# Shaping a nanobody against a Lactococcus DUF4176 protein

The starting design is a nanobody that lays its long CDR3 loop along the strands of its target, a DUF4176 domain-containing protein from Lactococcus, while CDR1 and CDR2 add salt bridges. All structures and binding effects described here are computed, not measured.

Target sequence: MSSEEKKLNYLALGSVILLEGGEKRLMIIGRKQISSESKKEFDYAGVLFPEGYQSSENLYLFNHADIQSIFQLGLVDNEELDYQSVLSE

Starting nanobody: EVQLVESGGGVVQPGGSLRLSCAASGFTISRVRMYWYRQAAGIERELIASITKDGETDYADSVKGRFTISRDNSENTMYLQMNSLRAEDTGLYYCVKGVANVEPVGRDDNFLHWGQGTLVTVSS

Modelled complex:
């Protein structure tokens, strides 16, 4: 390990979650996303599960604090762990 | 079951004021993002105001400074105070329930629940 311990600050791509107040689950397909409309940075971009990506009209931006439940974590291998350092900059 | 019931619409002269109400049931309004949209004839629906679960508000430029979104969590009710009304404010006003603090990128309404709308007419 480097001088700083590696940790999962972001859920892995492909994680399936439910947002607070939501009825449909989302699958995470992006991390550290900036909305062109609001100019705000969000922790995640997600698409409906199981429909998946169909167009930009089915893409949703949200933060980790918005997540009520995690149903499945995406793949976490060494490449993902290394990339977590890039996400945490 | 999610229900949103708008009220307070009517006919008003230019420069006048109206307060719209949205009574919510089947969920707690303080736990989700809420919106006001409007639709004038021949125009796509316009997002005019939003309030996050944390109380942060945002407004379309066309209404900024004239309209105020607010909520009363104890009554599970959202409001839109509309001042200095203009003819171009005429339209059907919708109360809309979102999810947490999620921001949709497109216009897909998969997460949105819409009220039936309340009509606002600004005419002399």
């Amino acid at each position: 390990m480097s001088s700083e311990e590696k940790k999962l600050n972001y859920l892995a791509l492909g994680s399936v979650i439910l947002l607070e107040g939501g009825e449909k689950r989302l699958m995470i397909i992006g991390r550290k996303q900036i909305s062109s409309e609001s100019k705000k940075e969000f922790d995640y971009a997600g698409v409906l599960f199981p429909e998946g990506y169909q167009s930009s009209e089915n893409l949703y931006l949200f933060n980790h604090a918005d997540i009520q439940s995690i149903f499945q974590l995406g793949l976490v291998d060494n490449e993902e762990l290394d990339y977590q350092s890039v996400l945490s900059e | 079951e999610v229900q949103l019931v708008e009220s307070g619409g009517g006919v008003v002269q230019p420069g006048g004021s109206l307060r719209l109400s949205c009574a919510a049931s089947g969920f707690t309004i303080s736990r989700v993002r809420m919106y006001w949209y409007r639709q004038a004839a021949g125009i796509e629906r316009e997002l005019i105001a939003s309030i996050t679960k944390d109380g942060e508000t945002d407004y379309a430029d066309s209404v900024k400074g004239r309209f105020t979104i607010s909520r009363d969590n104890s009554e599970n009710t959202m409001y839109l105070q509309m001042n200095s009304l203009r003819a171009e404010d005429t339209g059907l006003y919708y109360c809309v329930k979102g999810v947490a603090n999620v921001e949709p990128v497109g216009r897909d309404d998969n997460f949105l629940h819409w009220g039936q709308g309340t009509l606002v007419t600004v005419s002399s």

Residues are numbered sequentially along each chain, not by an antibody scheme. In CDR3, E103 and V105 pair their backbones with target L61 and L59, while V102 and F111 cover a hydrophobic patch that includes target L19, L48 and Y60. Binder R31 pairs with target E20, binder K53 with target E20 and D66, and binder E56 with target K40. Each mutant is compared with its parent, the best design so far.

## V102A + F111Y

What happens when one CDR3 side chain shrinks and another acquires a hydroxyl? The result is a predicted gain, and both changes are kept. A102 still touches target Y60 but gives up valine's contacts with target L19 and F62. Y111 stays on target L48, exchanges target L26 and Y60 for K24, and hydrogen-bonds to target E51. That bond may help, though neither change can be credited separately.

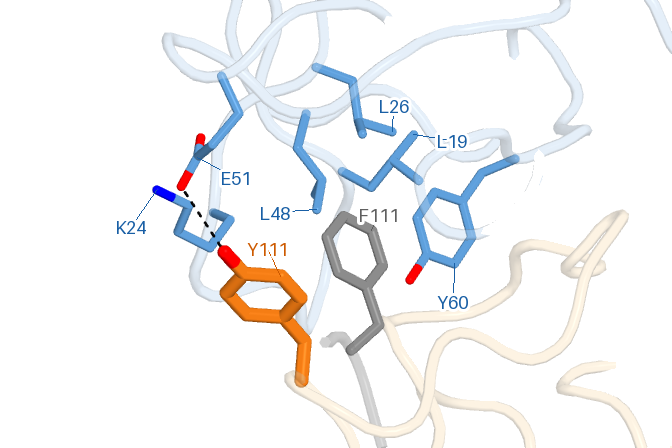
F111Y among target K24, L26, L48, E51 and Y60, with the old side chain gray, the new one orange and target residues blue. Throughout, dashed lines are the polar contacts of just the one model drawn; some don't hold up in repeat predictions, and the text doesn't count them.

## D58N

Does removing a negative charge from CDR2 matter? Predicted binding is improved, and this mutant becomes the parent. Neither aspartate nor asparagine here contacts the target steadily. Elsewhere, binder N110 gains a hydrogen bond to the backbone of target E57, while binder Y111 loses its packing against target K24 and L48. These shifts offer no clear explanation.

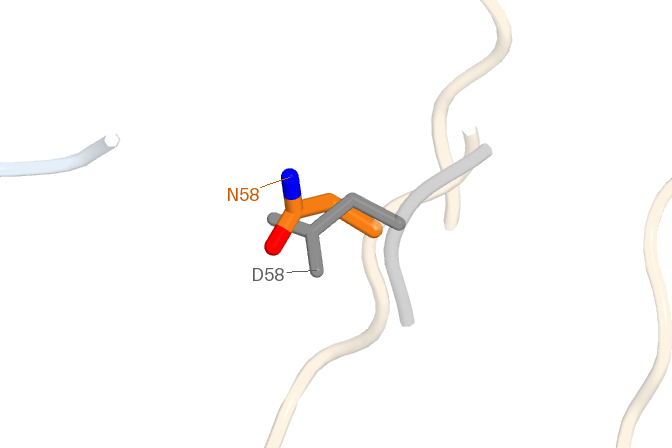
D58N, with no target residue near enough to draw.

## A100Y

Can a tyrosine replace this CDR3 alanine? It brings a large predicted loss and is dropped. A100 rests against target L19, whereas the mutant cannot be placed on the target with confidence. The ring probably needs more room than the site offers.

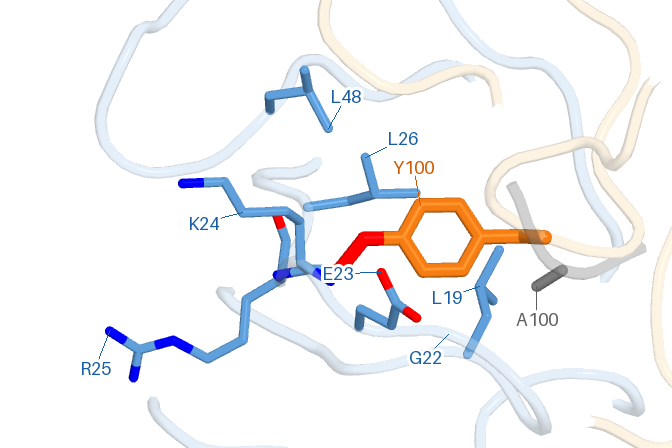
A100Y near target L19, K24, L26 and L48.

## E103S

How does serine fare in place of glutamate in the middle of CDR3? It ranks worse, so glutamate stays. Serine preserves the backbone pairing with target L61 and the contact with target F42, but loses the hydrogen bonds to target S35 and S38. It is presumably too short to reach them.

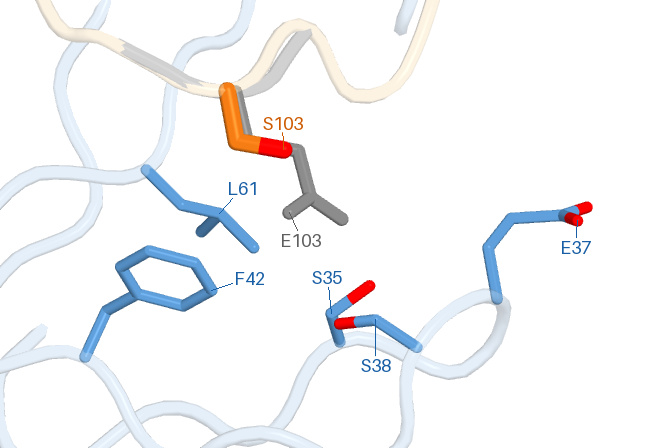
E103S with target S35, S38, F42 and L61.

## N101Q

What if this CDR3 amide grows by one methylene? The change is predicted to be strongly deleterious and is discarded. N101 lies against target D66 and hydrogen-bonds to it, but glutamine yields no reliable complex. Since both carry the same amide group, its exact placement seems to matter.

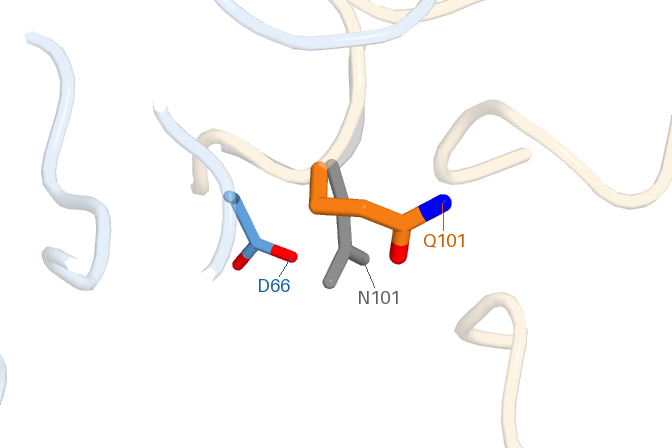
N101Q beside target D66.

## R33W

Would tryptophan suit this CDR1 position? It ranks far worse than arginine, which is retained. R33 only grazes target F42, and with tryptophan the binding mode becomes uncertain. So slight a contact does not explain the loss, though added bulk or the missing charge might.

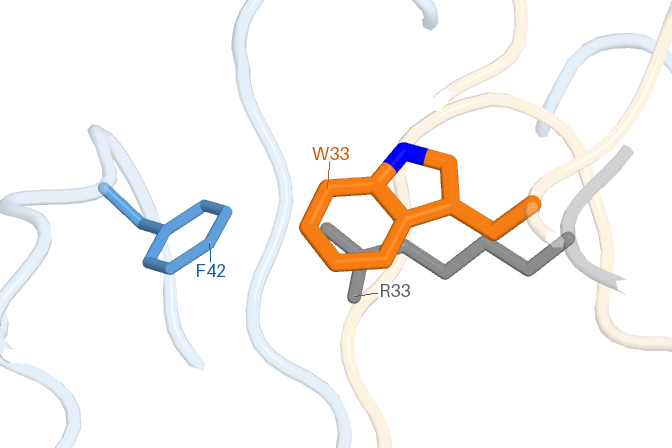
R33W next to target F42.

## A100V + L112I

What do two beta-branched side chains do in CDR3? Predicted binding is greatly reduced, and the parent stands. The nanobody shifts, with V100 meeting target K24, L26 and Y60 instead of L19, while I112 loses leucine's faint contact with target E23 and K24. Binder K97 and V99 engage target E23, but binder K53 loses its salt bridge to target E20. Crowding at position 100 would fit the tyrosine result too, although L112I may contribute.

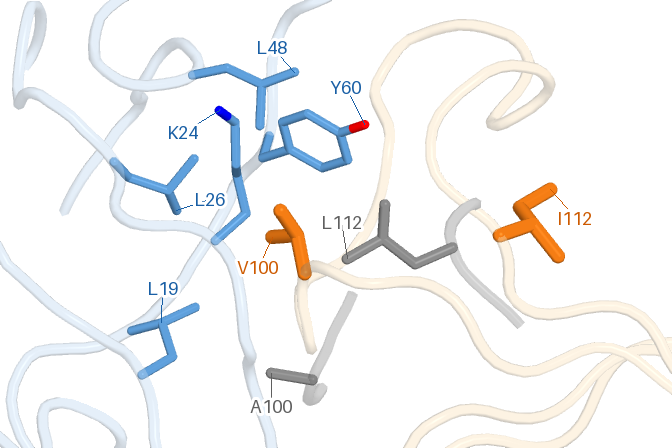
A100V + L112I near target L19, K24, L26 and Y60, with the old binder laid onto the new pose.

## A102F + N110I

Is a more hydrophobic CDR3 useful here? This mutant is predicted to bind much more weakly and is set aside. In the parent, A102 touches target Y60 and N110 bonds to the backbone of target E57. No dependable arrangement emerges for the mutant. Phenylalanine may crowd the strands, and isoleucine has no side-chain group for hydrogen bonding.

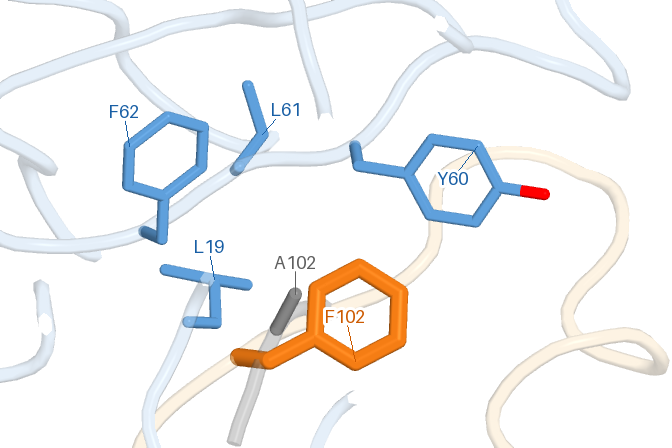
A102F with target L19, Y60, L61 and F62.

## D109T + N110T

How do two neighboring threonines affect CDR3? The pair is predicted to be beneficial and is carried forward. D109 sits close to the like-charged target E57, and N110 bonds to that residue's backbone, whereas neither threonine makes a steady contact. Instead, the backbone of binder R107 bonds to target E57, and binder Y111 regains target L48. Relief of charge repulsion is plausible, but the two changes are not separated.

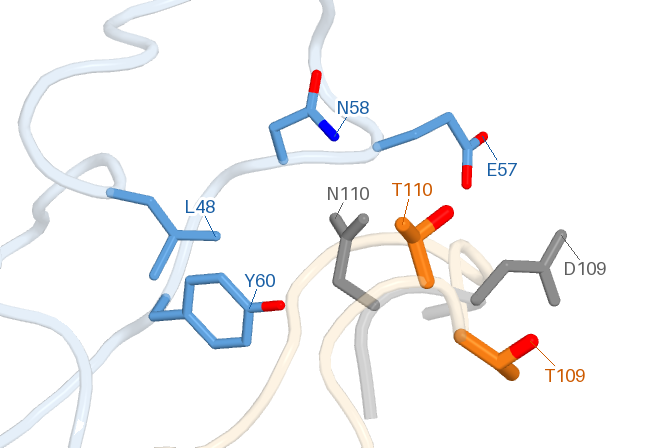
D109T + N110T near target L48, E57, N58 and Y60.

## P104S

Can serine stand in for the CDR3 proline? The predicted loss is large, so proline remains. Both residues lie against target Y60, yet contacts rearrange farther away. Binder V99 and A100 gain some, while binder R31, V32 and K53 lose contacts with target E20, G21 and D66, respectively. Proline's rigid ring may hold the loop in a shape that seats the other CDRs.

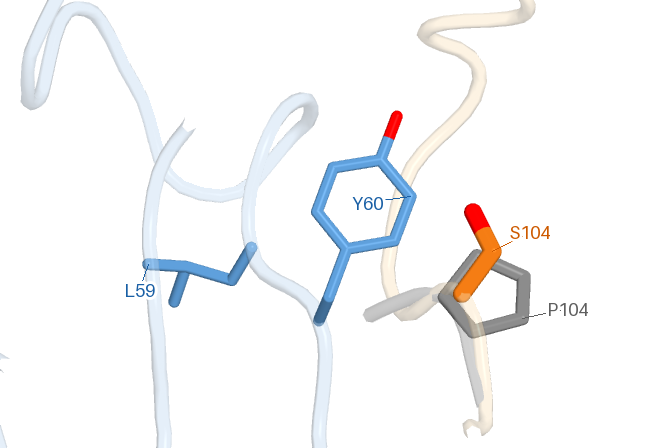
P104S alongside target L59 and Y60.

## I29L

Does swapping a CDR1 isoleucine for its isomer register? Predicted binding is essentially unchanged, and the parent is kept. Neither side chain has a lasting contact with the target, which fits the lack of effect.

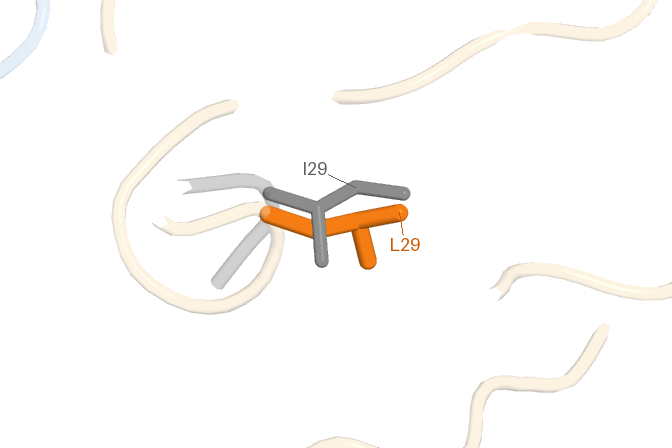
I29L, with no target residue close enough to show.

## K97L + E103N

What follows from neutralizing two opposite charges in CDR3? The mutant ranks far worse and goes no further. In the parent, K97 bonds to the backbone of target G21, and E103 to target S35 and S38. The mutant has no trustworthy placement. Leucine cannot donate lysine's hydrogen bond and asparagine is shorter than glutamate, so either could be responsible.

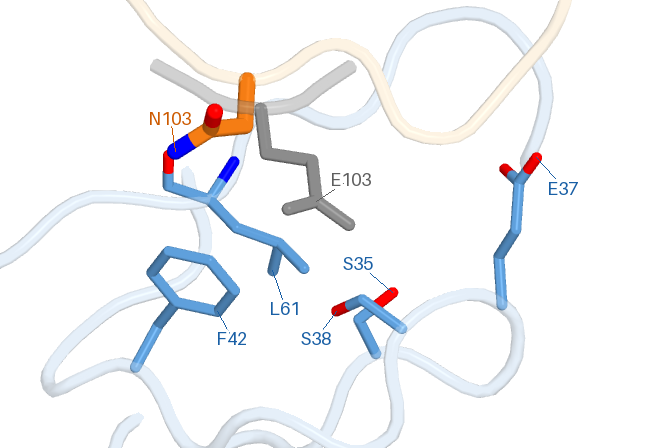
E103N among target S35, S38, F42 and L61.

## E56D

Does the length of this CDR2 acid count? Shortening it is predicted to be neutral, and the change is not adopted. Aspartate keeps glutamate's salt bridge with target K40, perhaps because the flexible lysine can adjust to either.

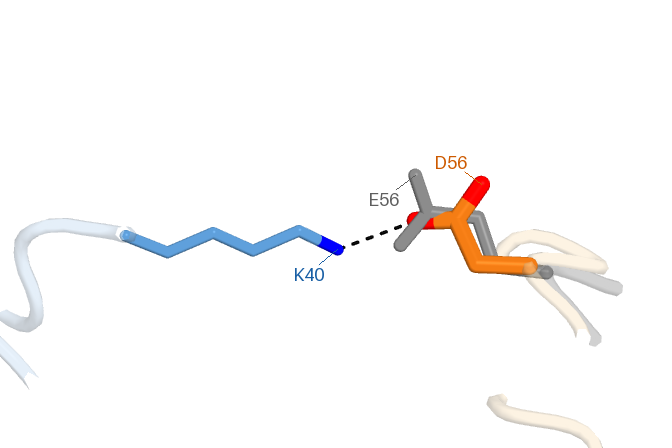
E56D beside target K40.

## K53M + E103R

Suppose CDR2 loses a positive charge while a CDR3 acid turns basic: what then? Predicted binding is sharply reduced, and neither change is kept. The parent's K53 bridges target E20 and D66, and its E103 bonds to target S35 and S38. The mutant's position is unresolved. Methionine cannot form salt bridges and arginine cannot accept hydrogen bonds as a carboxylate does, so two anchors may fail together.

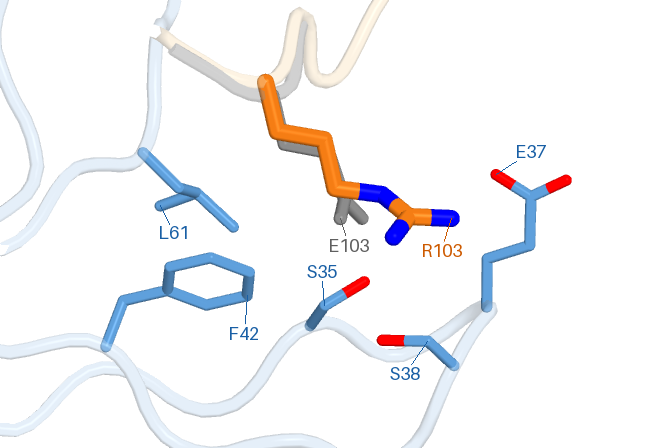
E103R near target S35, E37, S38 and F42.

## R107S

How does the design respond when this CDR3 arginine becomes serine? It ranks about the same, leaving the parent in place. The salt bridge with target E37 disappears, but serine keeps the backbone bond to target E57 and adds a side-chain bond to it. One interaction may offset the other.

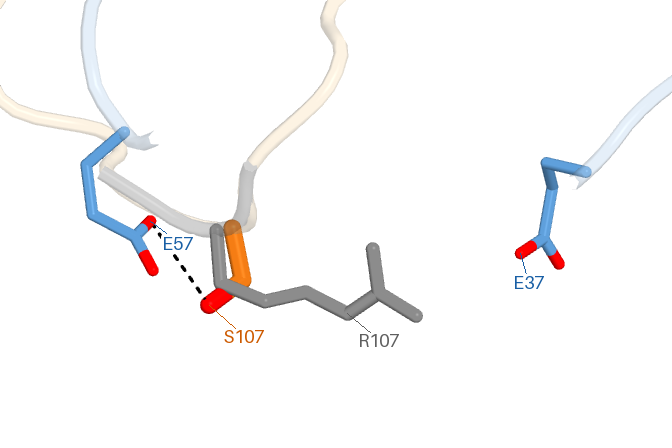
R107S with target E37 and E57.

## G106S

What does a small side chain do at this CDR3 glycine? There is no clear predicted gain or loss, and glycine stays. Serine turns glancing contacts with target S56 and E57 into closer packing. Meanwhile, binder D108 sits near the like-charged target E57, and binder R107 and Y111 lose contacts with target E57 and L48, respectively, possibly cancelling any benefit.

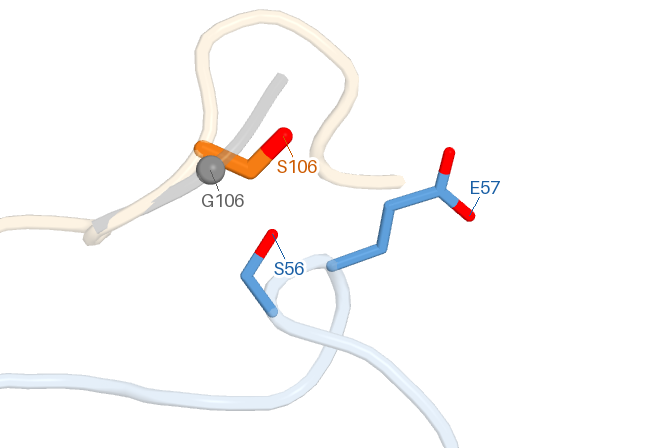
G106S next to target S56 and E57.

## R31K + D108Y

How does a lysine in CDR1 combine with a tyrosine in CDR3? Together they cause a large predicted loss and are rejected. R31 forms a salt bridge with target E20, which K31 merely brushes. D108 lies against target E57, while Y108 only skims target N58. Both positions loosen their contacts, so neither can be singled out.

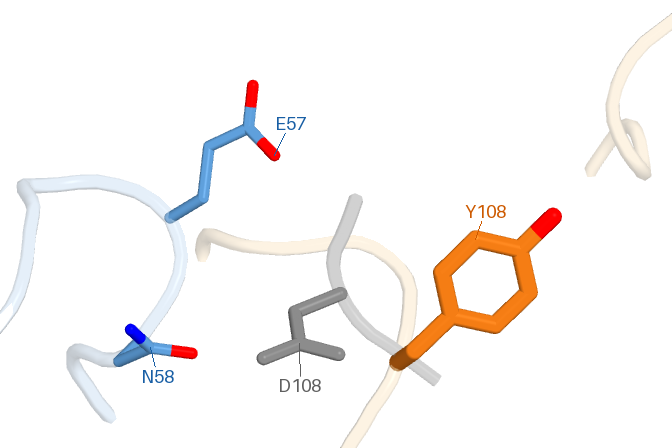
D108Y near target E57 and N58.

## R31K + A102Y

And if that lysine comes with a tyrosine earlier in CDR3? This mutant is also predicted to bind far more weakly, so the parent continues. The contacts of R31 with target E20 and of A102 with target Y60 give way to an ill-defined complex. A ring at position 102 may be too bulky, but R31K remains a suspect too.

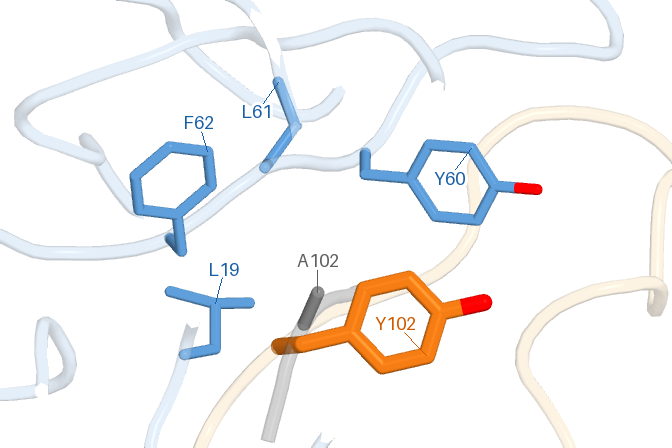
A102Y among target L19, Y60, L61 and F62.

## E56D + A102V

What if the shorter CDR2 acid accompanies a return to the original CDR3 valine? The combination ranks far worse and is not kept. The parent's E56 pairs with target K40 and its A102 touches target Y60, but the mutant finds no convincing fit. Because E56D alone is predicted to be neutral, valine is the likelier cause. The starting design accommodates it, so its effect may depend on the surrounding changes.

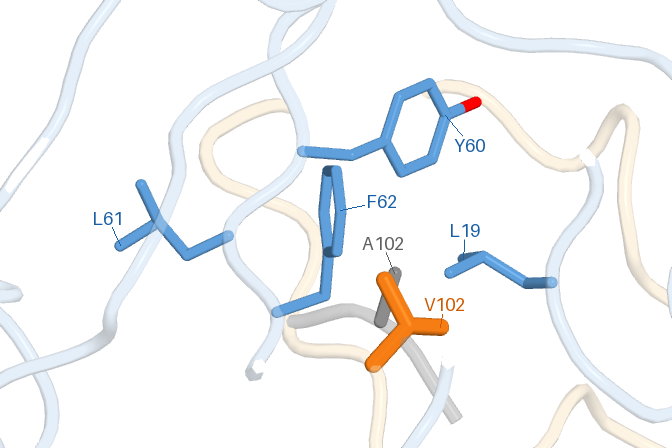
A102V beside target L19, Y60, L61 and F62.

## The final design and what the target wants

The best design carries D58N + V102A + D109T + N110T + F111Y. It ranks far better than the start, and its interface is predicted with moderate confidence.

Final nanobody: EVQLVESGGGVVQPGGSLRLSCAASGFTISRVRMYWYRQAAGIERELIASITKDGETNYADSVKGRFTISRDNSENTMYLQMNSLRAEDTGLYYCVKGVANAEPVGRDTTYLHWGQGTLVTVSS

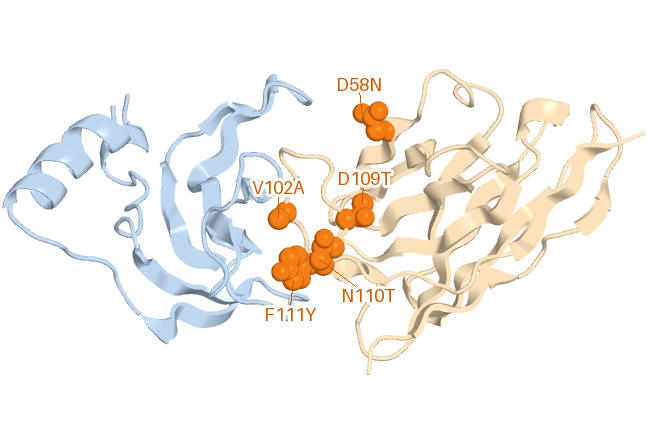
The whole final complex, with the target pale blue, the binder pale orange and side chains that differ from the start as orange spheres.

The predictions favor a compact CDR3 running along the target's strands. Small alanines at binder positions 100 and 102 face target L19 and Y60, and proline at 104 appears to set the loop's shape, with E103 and V105 pairing their backbones with the target on either side. Polar side chains seem to need a particular reach: asparagine at 101 for target D66, and glutamate at 103 for target S35 and S38. Tyrosine at 111 offers both a ring for target L48 and a hydroxyl for target E51.

Around this core, the favored design keeps R31 and K53 against the acidic patch of target E20 and D66, K97 on the backbone of target G21, and an acid of either length at 56 for target K40. It has uncharged residues at binder positions 58, 109 and 110, while positions 29, 106 and 107 tolerate the changes tried.

The predictions argue against enlarging binder position 100 and probably 102, lengthening 101, shortening 103, replacing the proline with serine, or putting tryptophan at 33. Although the target presents a hydrophobic patch, they favor meeting its center with small side chains, held in place by well-positioned hydrogen bonds and salt bridges.